# Side-Chain Chemistry in a Minibinder for a Mor Domain Protein

The target was a Mor transcription activator domain-containing protein.

Target sequence: MSYKKATHVLPHDLLLKVQEYIDGEFLYIPRISDNKKSWGETTSTRQELQDRNHRIYNDYLAGKGMDSLAEKYFLSLKSIQRIIRQLKKEYN

Starting binder sequence: SLMLRLKRAFVKVAKKVLEDAGLEYDDSENPDVSLASMIKVLSKYEDKNLLEMKDLVLTAFFTDDLDEMRELISEAKELVARIRKAKQ

All structures and outcomes here were computed predictions, untested by experiment.

## The contacts around target Thr42 and Lys78

The first candidate combined the binder mutations Lys40→Leu, Phe62→Ile, Leu72→Gln and Glu78→His. Lys40 had no steady partner, Phe62 lay against target Thr42, Thr45 and Arg46, Leu72 rested on target Arg82, and Glu78 formed a salt bridge with target Lys78. The variant was predicted to lose a great deal of affinity and was dropped. It could not be placed reliably on the target. Losing an aromatic ring, a nonpolar contact or a charge pair could each have been responsible.

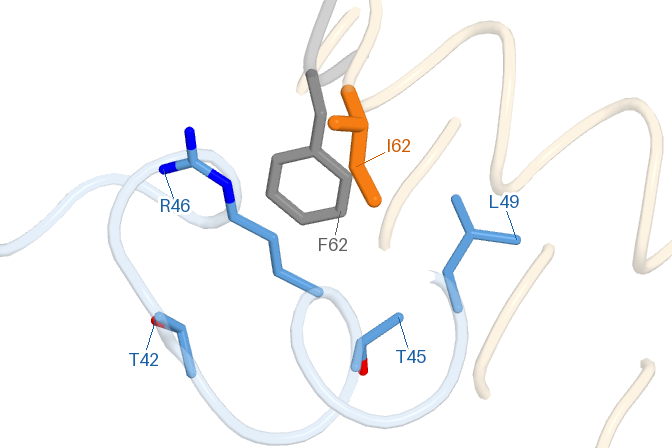
Phe62→Ile, with the old side chain in gray, the new one in orange, and target Thr42, Thr45, Arg46 and Leu49 in blue. Dashes in these pictures mark polar contacts in a single prediction; some don't hold up in repeat predictions, and the text doesn't count them.

The next candidate carried Lys40→Met, Leu58→Lys, Leu72→Ile and Glu78→Asp, revisiting three of those positions and adding Leu58, which touched target Leu49. With these mutations, the modelled binder appeared to bind less tightly than the starting design, which stayed in place. Met40 reached target Lys37, binder Glu52 gained a contact with target Leu75, and the other mutated residues kept their partners. One plausible cost was setting charged Lys58 against a nonpolar leucine.

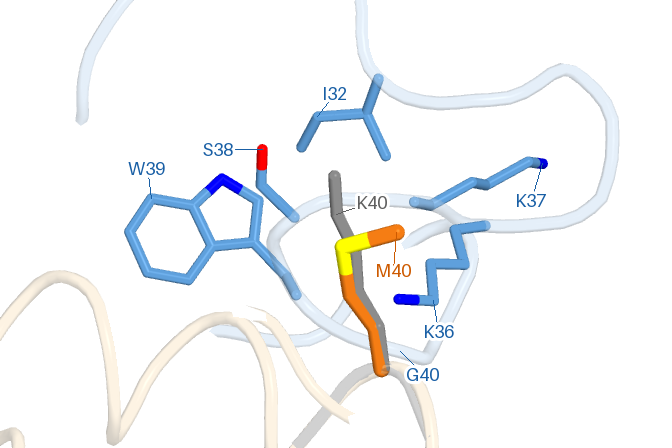
Lys40→Met near target Ile32 and Lys36 through Gly40, with the old binder laid onto the new pose.

Leu18→Phe was then paired with Glu78→Asp. Leu18, in binder helix 1, had no lasting target contact, while Glu78 both leaned on target Lys78 and paired with its charge. Applied to the starting design, these mutations favored predicted binding, and both were carried forward. The shorter Asp78 kept the salt bridge, Phe18 found no partner, and binder Phe61 settled against target Thr42. That added packing may have helped, but neither mutation could be credited alone.

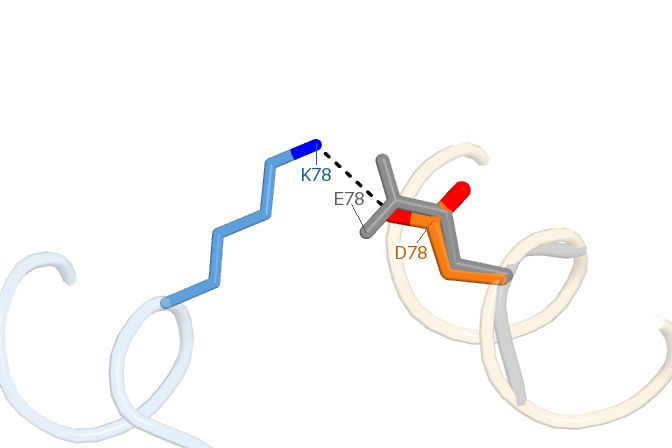
Glu78→Asp beside target Lys78, with the old binder laid onto the new pose.

## The surface around target Arg82

The fourth candidate introduced Thr63→Tyr, Asp65→Gln, Glu68→Tyr and Leu72→Tyr. Thr63 had no steady contact, but Asp65 hydrogen-bonded to target Gln86 and paired with target Lys89. Glu68 lay against target Gln86 and formed a salt bridge with target Arg82, which Leu72 also touched. Next to the best design so far, the variant was predicted to bind far worse. No dependable binding arrangement emerged, perhaps because two acids had been removed from a basic surface and bulky rings crowded in.

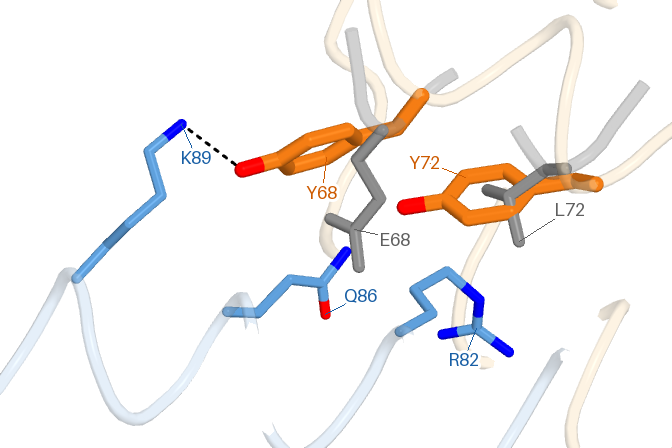
Glu68→Tyr and Leu72→Tyr with target Arg82, Gln86 and Lys89.

Glu71→Arg and Ser74→Asp came next, both in binder helix 4. Glu71 had formed a salt bridge with target Arg85, and Ser74 a hydrogen bond with target Lys78. Computed binding trailed far behind that of the best design so far, and the binder's position became uncertain. The charge reversal was the likelier cause, since an arginine facing another arginine would replace attraction with repulsion.

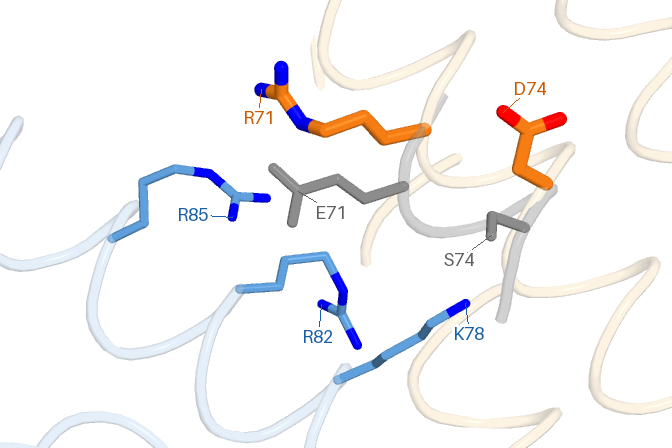
Glu71→Arg and Ser74→Asp with target Lys78, Arg82 and Arg85.

Another candidate joined Thr59→Arg to Leu72→Ile. Thr59 had only grazed target Leu49 and Arg82, whereas Leu72 sat against that arginine. This variant lost much of its predicted affinity and had no well-defined placement. Ile72 had preserved its contact in the second candidate, so suspicion fell on Arg59, a long, positive side chain introduced close to target Arg82.

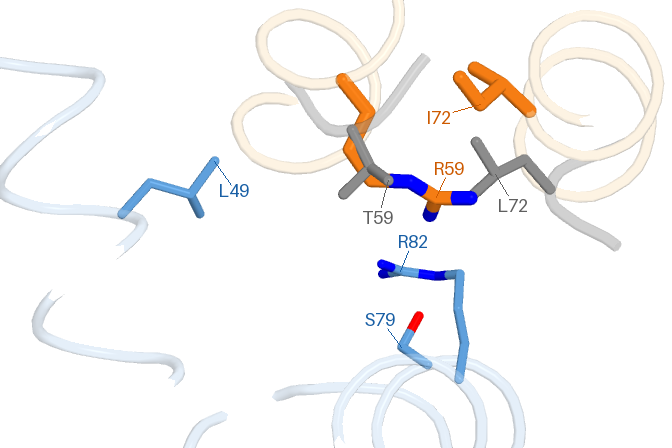
Thr59→Arg and Leu72→Ile with target Leu49, Ser79 and Arg82.

## The target residues along binder helix 3

The seventh candidate carried Lys7→Arg and Asp55→Ser. Lys7 had no steady contact, while Asp55 formed salt bridges with target Arg52 and Arg82 and touched target Leu75. With these mutations, the binder appeared to bind more tightly in the prediction, and it became the best design so far. Arg7 found no partner, and Ser55 made just a hydrogen bond to target Arg52. The contacts did not readily explain a gain after losing salt bridges. Possibly a small, neutral serine cost less to strip of water than a partly buried aspartate, although its effect was not separated from that of Arg7.

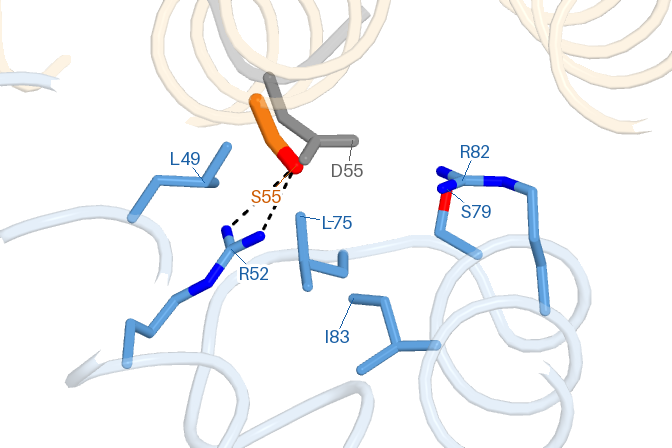
Asp55→Ser among target Leu49, Arg52, Leu75, Ser79, Arg82 and Ile83.

Leu51→Ile and Phe62→Asp altered opposite ends of the same binder helix. Leu51 had rested on target Phe74, and Phe62 had covered target Thr42, Thr45 and Arg46. Applied to the best design so far, the pair strongly disfavored modelled binding. Ile51 kept its partner, while Asp62 formed a salt bridge with target Arg46 but lost both threonines. The binder shifted, bringing its Ile39 onto target Thr45 and its Lys40 onto target Glu41. The new charge pair apparently could not replace the broad surface of the ring.

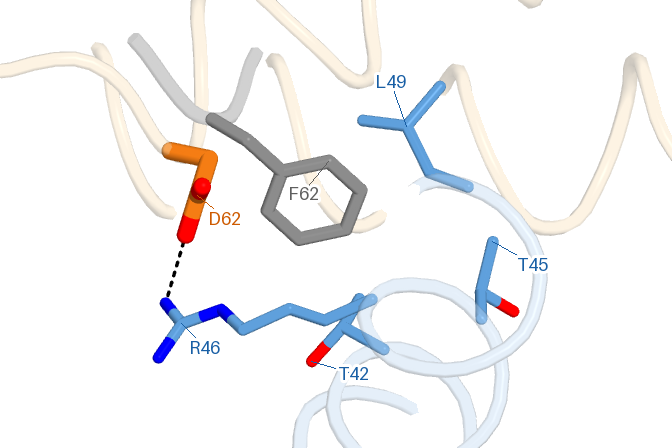
Phe62→Asp with target Thr42, Thr45, Arg46 and Leu49.

## The target residues along binder helix 4

Glu46→Arg was tried with Leu72→Ile. Glu46 lay in a binder loop without a regular target partner, and Leu72 touched target Arg82. Next to the best design so far, the variant was predicted to bind about equally well, and it was not adopted. The new Arg46 made no steady contact, and Ile72 stayed on target Arg82. Binder Ala36 and Phe61 gained contacts with target Trp39, while binder Glu68 lost its packing against target Arg82. Both mutations seemed tolerable.

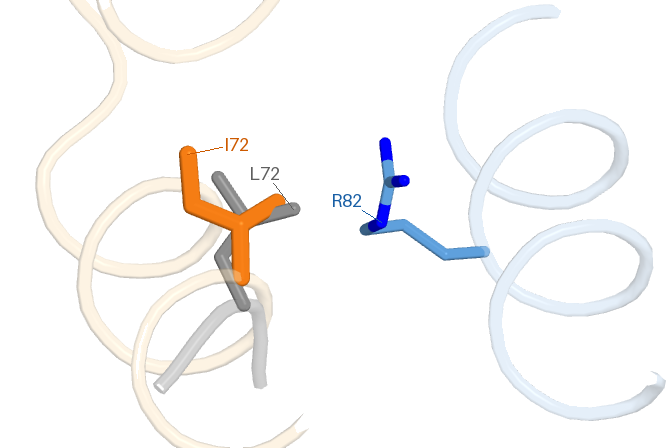
Leu72→Ile beside target Arg82.

The tenth candidate combined Ser1→Asn, at the binder's unengaged N-terminus, with Glu75→Tyr. Glu75 had nestled among target Lys78, Ser79 and Arg82, hydrogen-bonding to the serine and forming a salt bridge with the arginine. Predicted binding fell far short of that of the best design so far, and no trustworthy complex resulted. Tyr75 was the probable cause, as a large neutral ring could hardly reproduce the carboxylate's polar network.

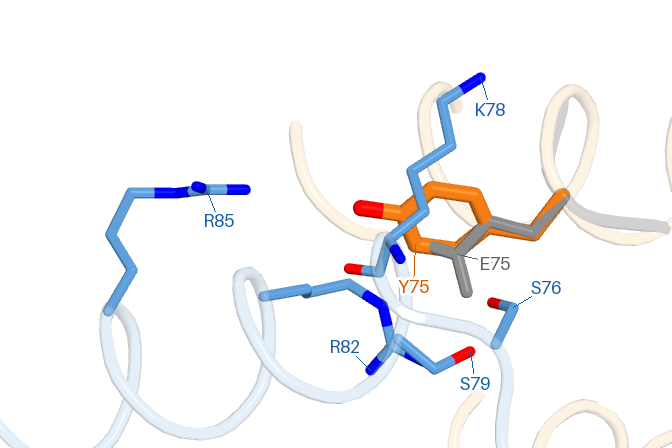
Glu75→Tyr with target Ser76, Lys78, Ser79, Arg82 and Arg85, the variant laid onto the earlier design's pose.

Glu68→Tyr and Leu72→Phe followed. Both original residues had pressed against target Arg82, with Glu68 also pairing with its charge and touching target Gln86. The variant suffered a large loss of computed affinity and could not be positioned with confidence. As in the fourth candidate, aromatic rings occupied both positions, and the missing salt bridge, crowding around the arginine, or both could have accounted for the result.

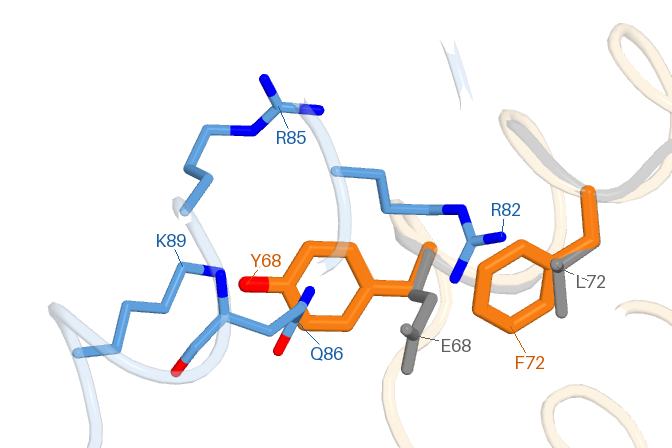
Glu68→Tyr and Leu72→Phe with target Arg82, Arg85, Gln86 and Lys89, the variant laid onto the earlier design's pose.

Leu72→Phe appeared again, now with Lys40→His. Leu72 had lain against target Arg82, and Lys40, in binder helix 2, had no consistent contact. With this pair, the modelled binder appeared to bind far less tightly, and its placement was unresolved. Because binder Glu68 was intact this time, the result strengthened the inference that a ring fitted poorly at position 72, though a cost from His40 could not be excluded.

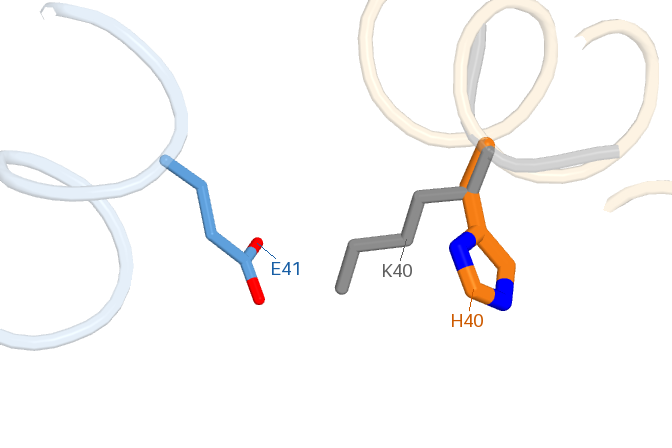
Lys40→His near target Glu41, with the variant laid onto the earlier design's pose.

The next mutations were Leu4→Arg and Glu71→Arg. Leu4 had no steady target contact, while Glu71 touched target Arg82 and paired with target Arg85. Applied to the best design so far, they heavily disfavored predicted binding and left no reliable contacts to examine. Arg71 had now accompanied a large loss with two different companion mutations, which suggested that this basic stretch of the target repelled a positive charge.

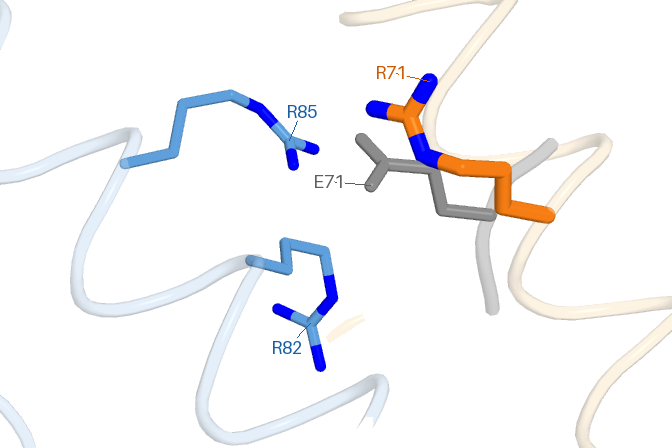
Glu71→Arg with target Arg82 and Arg85.

## Across binder helices 3 and 4

The fourteenth candidate combined Leu51→Ile, Thr59→Ser, Leu72→Ile and Ser74→Asp. Leu51 had rested on target Phe74 and Leu72 on target Arg82. Thr59 only brushed target Leu49 and Arg82, and Ser74 by now scarcely reached target Lys78. Next to the best design so far, the variant was predicted to bind better, and all four mutations were kept.

Both isoleucines retained their partners, Ser59 stayed in light contact, and Asp74 had no steady partner, so the contacts offered no clear explanation. Extra negative charge near a basic surface may have helped. The result also suggested that Ile51, Ile72 and Asp74 had not driven the earlier losses in which they appeared.

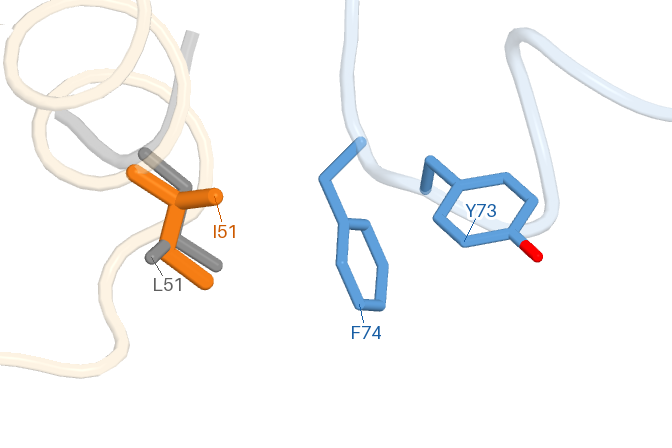
Leu51→Ile beside target Tyr73 and Phe74.

Leu56→Lys, Phe62→Leu, Glu68→Arg and Glu75→Thr were then made together. Leu56 had skimmed target Ser79 and Arg82, Phe62 had covered target Thr42, Thr45 and Arg46, and both glutamates had formed salt bridges with target Arg82. Expected binding lagged far behind that of the best design so far, with no convincing placement. Removing two acids and adding two positive charges near that arginine probably hurt, and the smaller Leu62 may have added to the cost.

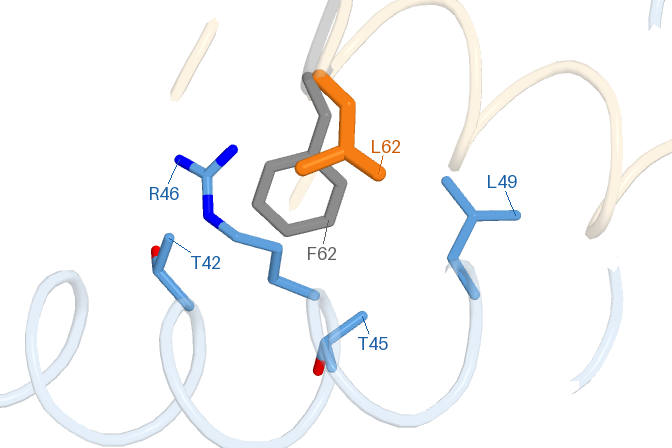
Phe62→Leu with target Thr42, Thr45, Arg46 and Leu49, the variant laid onto the earlier design's pose.

Another candidate carried Glu52→Asp, Phe61→Ile, Glu68→Leu and Glu75→Leu. Glu52 had lightly touched target Phe74, Leu75 and Ser76, Phe61 lay on target Thr42, and Glu68 and Glu75 both paired with target Arg82. The variant's predicted affinity dropped sharply, and its binding geometry was uncertain. Leucine could offer packing but no salt bridge, so the loss was consistent with a need for charge at positions 68 and 75, although neither was tested alone.

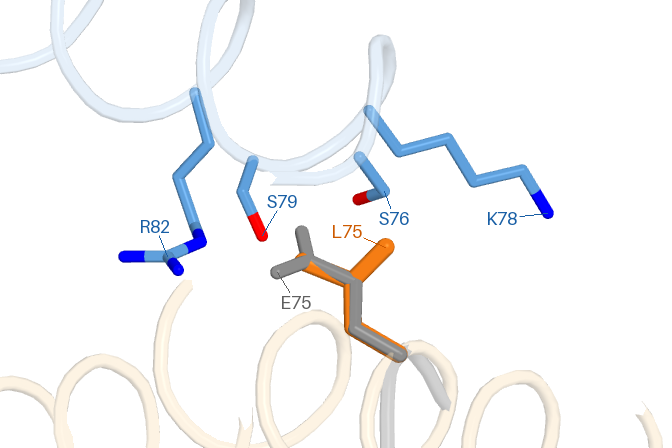
Glu75→Leu with target Ser76, Lys78, Ser79 and Arg82, the variant laid onto the earlier design's pose.

The seventeenth candidate introduced Ala36→Lys, Glu52→Tyr, Leu56→Tyr and Leu58→Ser. Ala36 had no steady partner, Glu52 grazed the target loop from Phe74 to Ser76, Leu56 just reached target Ser79 and Arg82, and Leu58 sat against target Thr45 and Leu49. With these mutations, the binder appeared to bind far less tightly in the prediction, and no clear pose was found. Serine probably gave up useful nonpolar packing, while the tyrosines may have been too large for their sites.

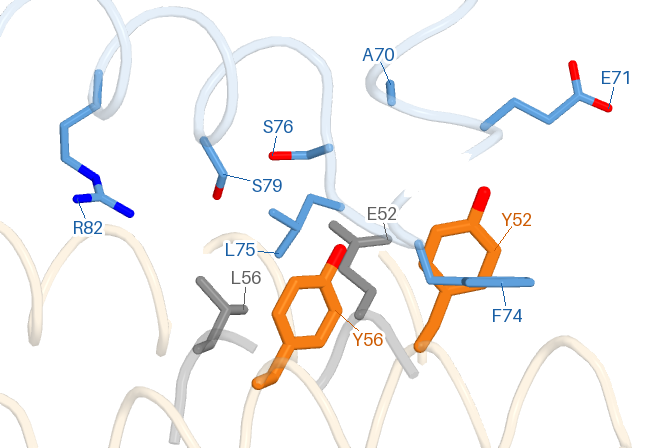
Glu52→Tyr and Leu56→Tyr with target Ala70, Glu71, Phe74, Leu75, Ser76, Ser79 and Arg82.

## The interface as a whole

The best design overall was the fourteenth candidate, which carried Lys7→Arg, Leu18→Phe, Leu51→Ile, Asp55→Ser, Thr59→Ser, Leu72→Ile, Ser74→Asp and Glu78→Asp. It was predicted to bind far better than the starting design, and its interface was modelled with confidence.

Final binder sequence: SLMLRLRRAFVKVAKKVFEDAGLEYDDSENPDVSLASMIKVLSKYEDKNLIEMKSLVLSAFFTDDLDEMREIIDEAKDLVARIRKAKQ

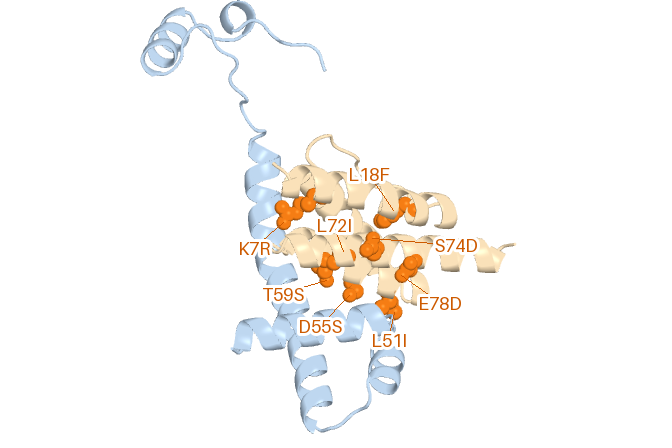
The final complex, with the target in pale blue, the binder in pale orange, and side chains that differed from the start as orange spheres.

The predictions favored an acidic binder face opposite the target's basic helix. Binder Glu68 and Glu75 paired with target Arg82, Glu71 with target Arg85, Asp65 with target Lys89, and Asp78 with target Lys78. Hydrogen bonds from Glu75 to target Ser79 and from Asp65 to target Gln86 completed this network. Within it, binder position 72 suited an aliphatic leucine or isoleucine against target Arg82.

Along binder helix 3, the predictions favored nonpolar packing: leucine or isoleucine at 51 against target Phe74, Leu58 against target Thr45 and Leu49, Phe61 against target Thr42, and Phe62 across target Thr42, Thr45 and Arg46. A small, polar serine at 55 sufficed for target Arg52. In the final model, binder Lys40 also paired with target Glu41, and binder Lys48 lay on target Phe74.

Since mutations always came in groups, the warnings remained inferences. The predictions favored binders that avoided positive charge near target Arg82 and Arg85, kept the acids at 68, 71 and 75, placed no aromatic ring at 72, and did not trade Leu58 or Phe62 for smaller or more polar side chains.